Mutating a minibinder against a bacterial nucleotidyltransferase substrate binding protein-like protein

The target sequence: MNNPMRWKQRFENFTNAYQKLIMVVEYKNLKSDEIAKMALIQAFEFTFELVWKTLKDYMEEEGFEVNSPKAVLRQAYQANYISNGDVWMEALKKRNNTVHNYDASLMEETVNFIIDDFYPALKEWYLAFSERR

The starting minibinder, 64 residues long: DDDDERRLRYFQYAFDQLAERRKNGEPDEEIVRLILGFAQDFNNGGFDRLKTFKKRLIKVLKKR

Backbone model:
Amino acid sequence: MNNPMRWKQRFENFTNAYQKLIMVVEYKNLKSDEIAKMALIQAFEFTFELVWKTLKDYMEEEGFEVNSPKAVLRQAYQANYISNGDVWMEALKKRNNTVHNYDASLMEETVNFIIDDFYPALKEWYLAFSERR
Amino acid sequence: DDDDERRLRYFQYAFDQLAERRKNGEPDEEIVRLILGFAQDFNNGGFDRLKTFKKRLIKVLKKR
């Protein structure tokens, strides 16, 4: 029998990345420091990737067939593995957008979304899936 | 892959900005630690291309 389960290994990687996200969110100069905002965006992209891939692994073990990030998030919402479907779909949209051109207004919009919407949703998910370990 | 290249470009930009701050005498040790921590995590994940940027950042931070 395959142990440890693949989703549990990916969830441990997520937990490490999540700790970095917390450090950036709590950084005192986040709202005034462009480099800290870029670090936040990097932490967002990395944690979001690990979440949807963890959900993919989890649901495939449950017998679901999910072949894209969008399909994973839709199925996870229907299965009650995430509760803020609109937030997670917006996260997918933000992650797919290009931020390497350093557009200041797009950066501020993304930073605010991460702080106000994504981070609370991610914390909820982390706590729920920590109990499923 | 494309995600690795985007991450590399972000760290390259962050490195360049921190280097500019150091030339102006404005180091912030906390943000430097955050960036170094991210670079180390990506390097441990097989992004060997970040080794050069990490080395450059440390060198810049030692200049006075």
């Amino acid at each position: 029998m395959n142990n440890p389960m693949r989703w549990k290994q990916r969830f441990e990687n997520f937990t490490n990345a999540y700790q970095k996200l917390i450090m950036v969110v709590e950084y005192k100069n986040l709202k005034s420091d462009e480099i800290a905002k870029m670090a936040l965006i990097q932490a967002f992209e990395f944690t979001f990737e690990l979440v949807w891939k963890t959900l993919k692994d989890y649901m495939e073990e449950e017998g679901f067939e999910v072949n894209s990030p969008k399909a994973v998030l839709r199925q996870a919402y229907q299965a009650n593995y995430i509760s803020n479907g609109d937030v997670w779909m917006e996260a997918l949209k933000k992650r797919n957008n290009t931020v390497h051109n350093y557009d200041a207004s797009l950066m501020e919009e993304t930073v605010n979304f991460i702080i106000d919407d994504f981070y609370p949703a991610l914390k909820e998910w982390y706590l729920a899936f920590s109990e499923r370990r | 892959d494309d995600d690795d290249e985007r991450r590399l470009r972000y760290f390259q930009y962050a490195f360049d900005q921190l280097a500019e701050r150091r030339k102006n005498g404005e180091p912030d040790e906390e943000i430097v630690r955050l960036i170094l921590g991210f670079a180390q995590d990506f390097n441990n994940g097989g992004f060997d291309r970040l080794k050069t940027f990490k080395k450059r950042l440390i060198k810049v931070l030692k200049k006075r």

The site was a mostly helical face of the target, with nonpolar residues such as Met23, Val24, Ile35, Met38 and Phe46 among charged and polar ones such as Lys20, Asp33, Gln42 and Glu45. All structures and outcomes here were computed, not measured. Each candidate was compared with the reference, the best design up to then. Mutations always refer to the binder, which began without a reliable modelled pose.

The short version for Ile31 to Val, in the second helix: likely worse binding. Neither version docked convincingly, so contacts could not explain the difference, and the starting design stayed the reference.

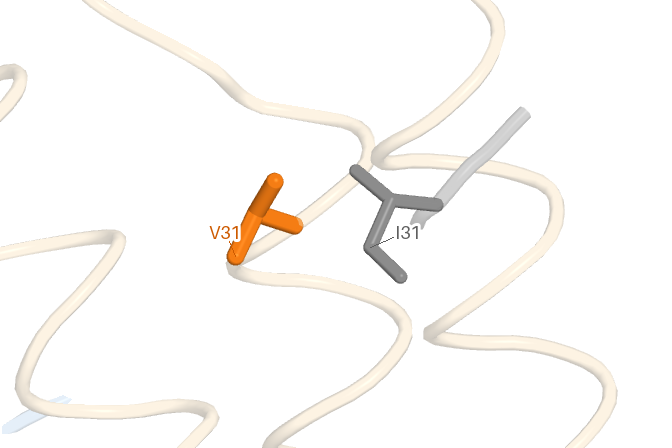
Ile31 to Val, with no target residue near enough to draw; close-ups show old side chains in gray, new ones in orange and target residues in blue. Dashes in these pictures mark polar contacts in a single prediction; the discussion ignores those that don't recur across predictions.

Next came Gly37 to Ser, in the same helix. It was predicted to help binding and was kept. A defined pose emerged, with the serine hydrogen bonding to the target's Lys20 and resting against it. Replacing flexible glycine may also have steadied the helix.

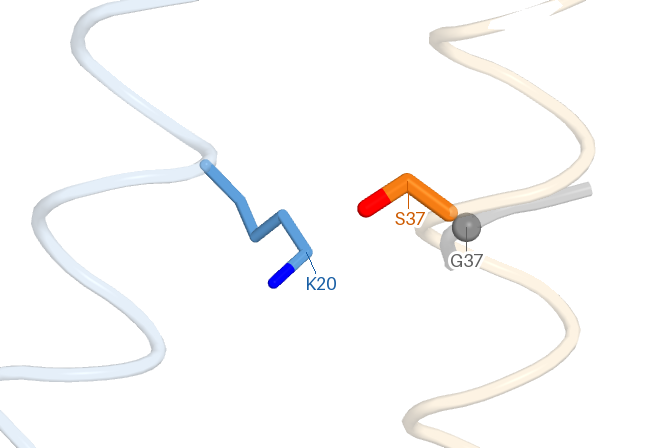
Gly37 to Ser beside the target's Lys20.

With Phe38 to Val, the predicted association improved, giving a new reference. The ring had lain against the target's Lys20, Val24, Ala39, Gln42 and Ala43, whereas valine only grazed all but the lysine. Binder Ser37 lost its hydrogen bond, but binder Asp41 and Phe42 reached the target's Phe46 and Gln42, respectively. Removing bulk probably let the helix settle better.

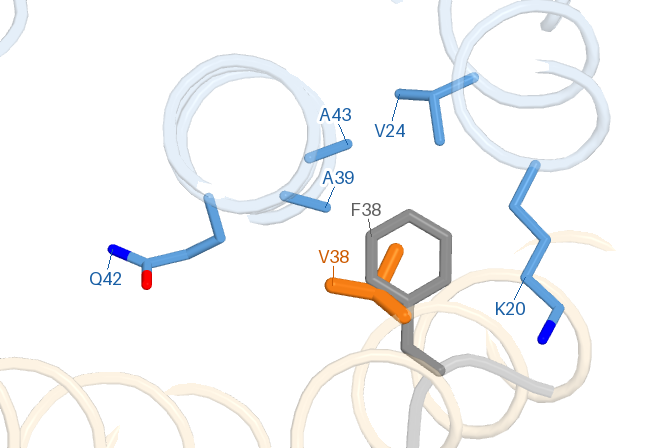
Phe38 to Val with the target's Lys20, Val24, Ala39, Gln42 and Ala43.

By the model's reckoning, the candidate combining Arg6 to Gly, Ala14 to Ser, Leu18 to Lys and Asp28 to Glu was a far weaker binder, and it was dropped. No reliable pose remained. In the first helix, Arg6 had formed a salt bridge with the target's Glu45 and Ala14 had touched its Ile35, while loop residue Asp28 had hydrogen bonded to its Tyr27. The blame could not be divided.

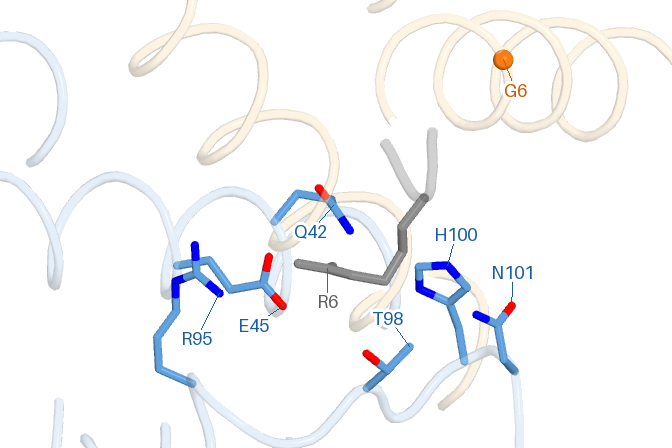
Arg6 to Gly, overlaid on the earlier pose, with the target's Gln42, Glu45, Arg95, Thr98, His100 and Asn101.

The short version for Arg64 to Gln: likely no change. Neither side chain at the binder's tail made lasting contact with the target, and the reference stood.

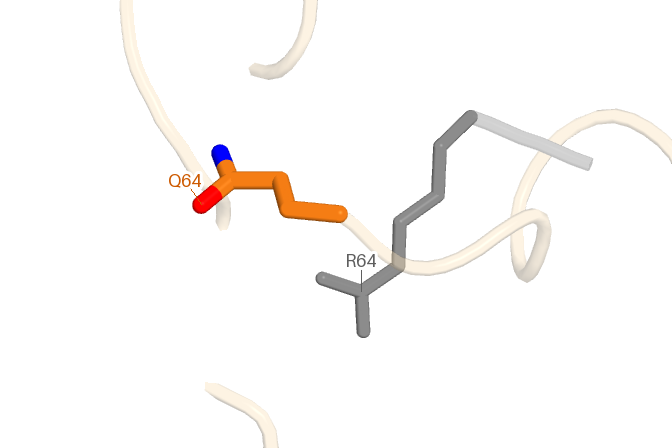
Arg64 to Gln, with no target residue near enough to draw.

Arg6 to Ala was then tried alone. It hurt predicted binding and was set aside. Arginine's salt bridge to the target's Glu45 and contact with Thr98 gave way to a faint touch on Val99, and binder Tyr10 lost a hydrogen bond to the target's backbone. New packing by binder Phe11 and Val38 apparently could not compensate in this design.

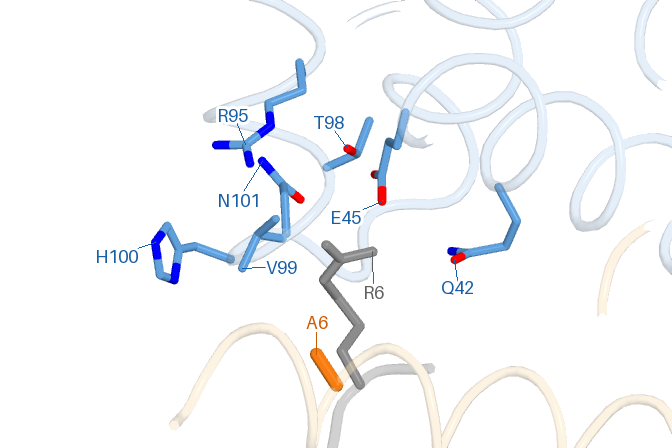
Arg6 to Ala with target residues including Glu45, Thr98 and Val99.

With Glu30 to Tyr, in the second helix, the modelled association deteriorated sharply, so the reference stayed. Glutamate had leaned on the target's Tyr27 and paired with its Lys28. The variant had no dependable pose, perhaps because a bulky, neutral ring suited that loop poorly.

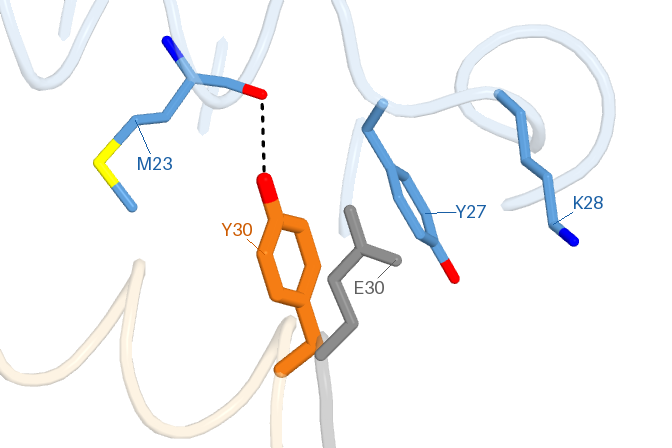
Glu30 to Tyr with the target's Met23, Tyr27 and Lys28.

The model judged Arg21 to Phe, in the first helix, a far weaker binder, and it was discarded. Phenylalanine could not replace arginine's salt bridge with the target's Asp33, and the pose became uncertain, suggesting that this charge pair was an anchor.

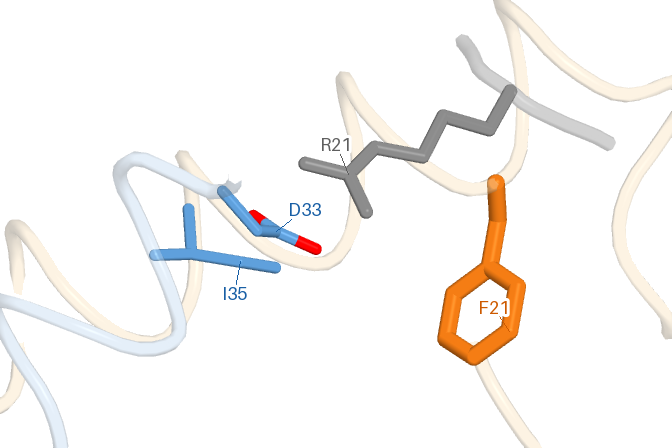
Arg21 to Phe, overlaid on the earlier pose, with the target's Asp33 and Ile35.

The short version for Asp41 to Leu, in the second helix: likely better binding, and a new reference. Leucine gave up a salt bridge with the target's Lys20 but still packed against that lysine and Phe46, and added Ala17. A lysine's stem is hydrocarbon, so this spot probably rewarded nonpolar packing more than charge pairing.

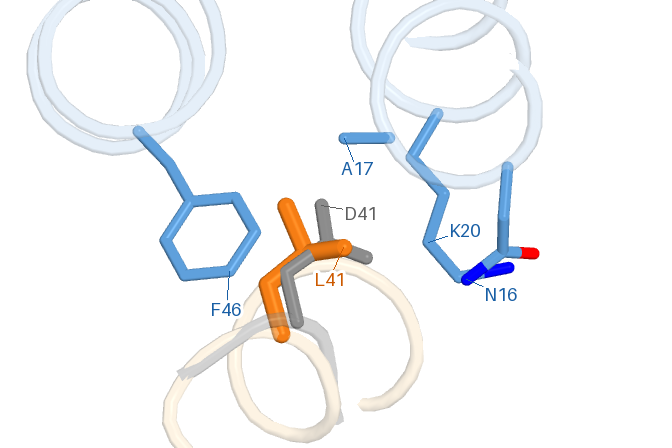
Asp41 to Leu with the target's Asn16, Ala17, Lys20 and Phe46.

Gln17 to Tyr, in the first helix, hurt predicted binding and was not kept. Both side chains lay against the target's Ile35, so the ring found no new partner. Binder Tyr10 lost a hydrogen bond to the backbone of the target's Ala39, hinting at an unhelpful shift.

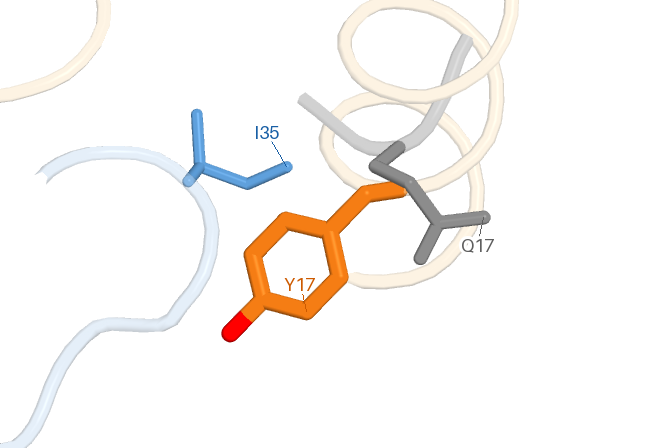
Gln17 to Tyr beside the target's Ile35.

With Asp3 to Glu, Ile31 to Val and Ser37 to Met together, the computed association improved, and all three were carried forward. Position 3 lost its salt bridge to the target's Arg95. Val31 kept the target's Tyr27 and Ala36 and added Ile35, while Met37 lay along its Lys20 and Met23, as serine had. Binder Tyr10 moved its hydrogen bonding to the backbone of the target's Met38. No single mutation could be credited, although Val31 had fared worse alone in the starting design.

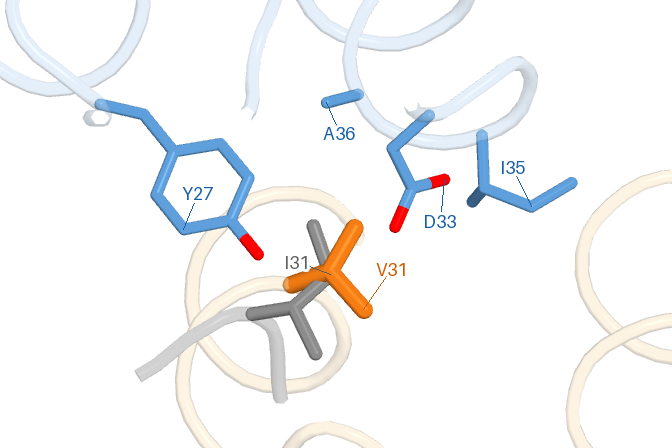
Ile31 to Val with the target's Tyr27, Asp33, Ile35 and Ala36.

By the model's reckoning, Ile35 to Leu, in the binder's second helix, gave a weaker binder, so the reference held. Isoleucine had packed against the target's own Ile35 and Ala39, which leucine only brushed. Binder Ala14 and Leu34 also lost contacts, so the different branching probably loosened the fit.

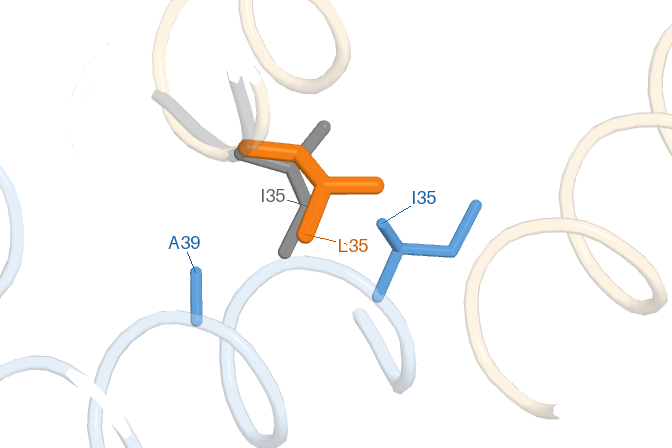
Binder Ile35 to Leu with the target's Ile35 and Ala39.

The short version for Phe47 to Asp: likely much worse binding, and it was dropped. Neither residue at this loop position touched the target steadily, yet binder Arg7 lost its links to the target's Gln42 and Glu45. The effect seemed indirect; the phenylalanine may have supported the binder's own fold.

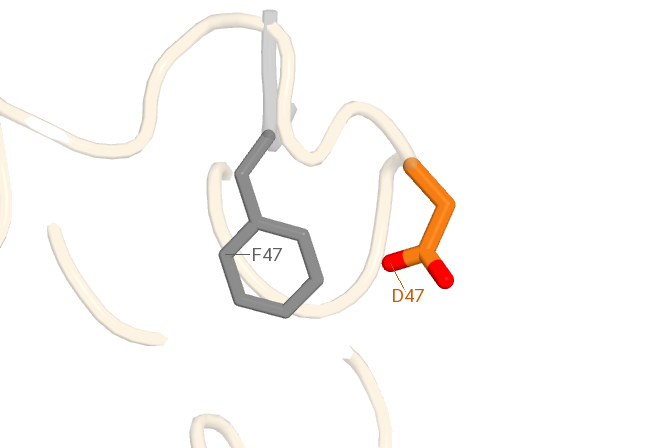
Phe47 to Asp, with no target residue near enough to draw.

Then came Arg7 to Leu, in the first helix. It hurt predicted binding greatly and was rejected. Although close to the target's like-charged Arg95, the arginine had hydrogen bonded to Gln42 and formed a salt bridge with Glu45. Leucine could do neither, which probably explained the loss of a credible pose.

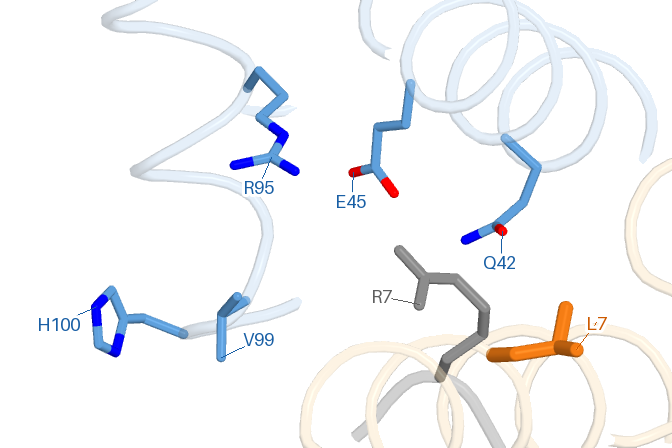
Arg7 to Leu with the target's Gln42, Glu45, Arg95, Val99 and His100.

With Arg7 to Tyr, Val31 to Trp, Leu34 to Ile and Met37 to Glu, the modelled association deteriorated severely, leaving the reference in place. The pose was again unreliable. Besides removing Arg7, this candidate altered three residues that had covered the target's Met23, Val24, Tyr27 and their neighbours. Losing the arginine may have been enough, but the causes were not separable.

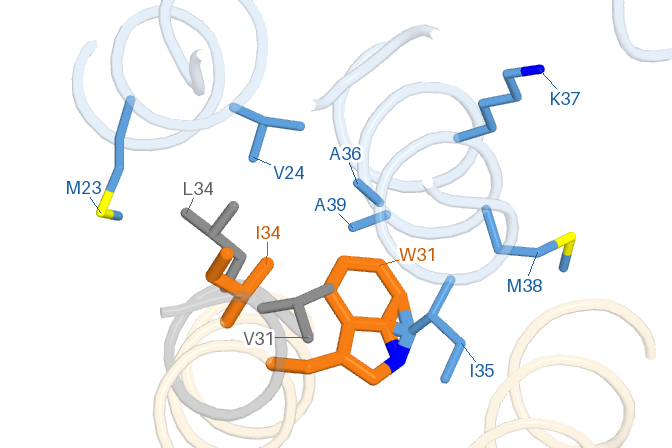
Val31 to Trp and Leu34 to Ile with the target's Met23, Val24 and Ile35 through Ala39.

The model rated the combination of Arg6 to Ala, Ile35 to Leu, Phe42 to Tyr and Val60 to Leu a stronger binder, and it became the reference. Tyr42, in the second helix, kept the ring's packing on the target's Gln42 and Phe46 and added hydrogen bonds to the backbone of both and to the glutamine side chain. Ala6 and Leu35 made only faint contact, and position 60, in the third helix, had no steady partner either way. Binder Arg6 had by then been resting on the target's His100 with no salt bridge, so perhaps it cost less to remove. Tyrosine was a plausible source of the gain, but was never tested alone.

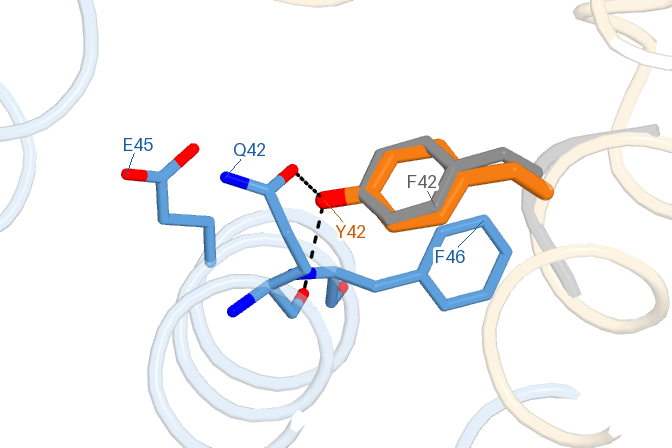
Phe42 to Tyr with the target's Gln42, Glu45 and Phe46.

The short version for Ala6 to Val, Phe11 to Leu and Ala14 to Val: likely far worse binding, so none was kept. No trustworthy pose survived these first-helix mutations. Phe11 had lain against the target's Gln42, and Ala14 against its Ile35 and Met38. Crowding at position 14, loss of the ring or valine's poor helix preference could each have contributed.

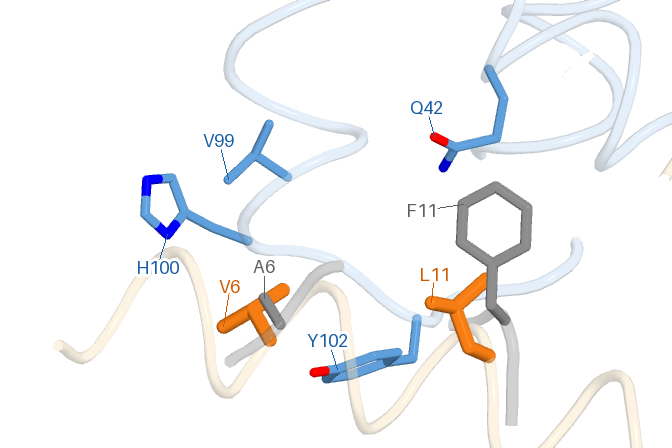
Ala6 to Val and Phe11 to Leu with the target's Gln42, Val99, His100 and Tyr102.

The best design overall was therefore the candidate that introduced Tyr42. It had a confidently modelled interface and was predicted to bind far better than the start.

Its sequence: DDEDEARLRYFQYAFDQLAERRKNGEPDEEVVRLLLMVAQLYNNGGFDRLKTFKKRLIKLLKKR

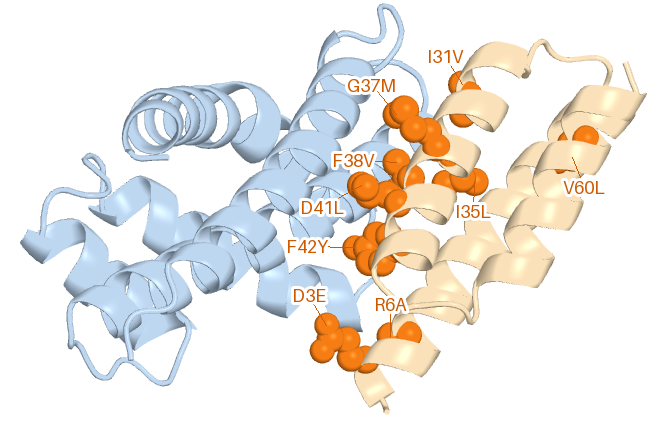
The final complex, with the target in pale blue, the binder in pale orange and side chains that differ from the start as orange spheres.

Against this target, the predictions favored two helices with a largely nonpolar contact face and well-placed charges. On the binder's first helix, that meant arginine at 7 for the target's Gln42 and Glu45, and arginine at 21 for its Asp33. Between them, the aromatic Tyr10 and Phe11, with a small Ala14, covered the target's Ile35, Met38 and Gln42.

On the second helix, the predictions favored glutamate over tyrosine at 30, compact valine over phenylalanine at 38, and leucine over aspartate at 41, facing the target's Ala17, Lys20 and Phe46. The best design also placed nonpolar Val31, Leu34 and Met37 along the target's stretch from Lys20 to Tyr27, and a tyrosine at 42 that both packed and hydrogen bonded.

The predictions argued against nonpolar replacements for either anchoring arginine, tyrosine at 17 or 30, and aspartate in place of Phe47, even though that residue made no steady target contact. Val31, Ala6 and Leu35 each fared worse alone yet appeared in the best design, so a mutation's predicted value had to be read in the context of the design around it.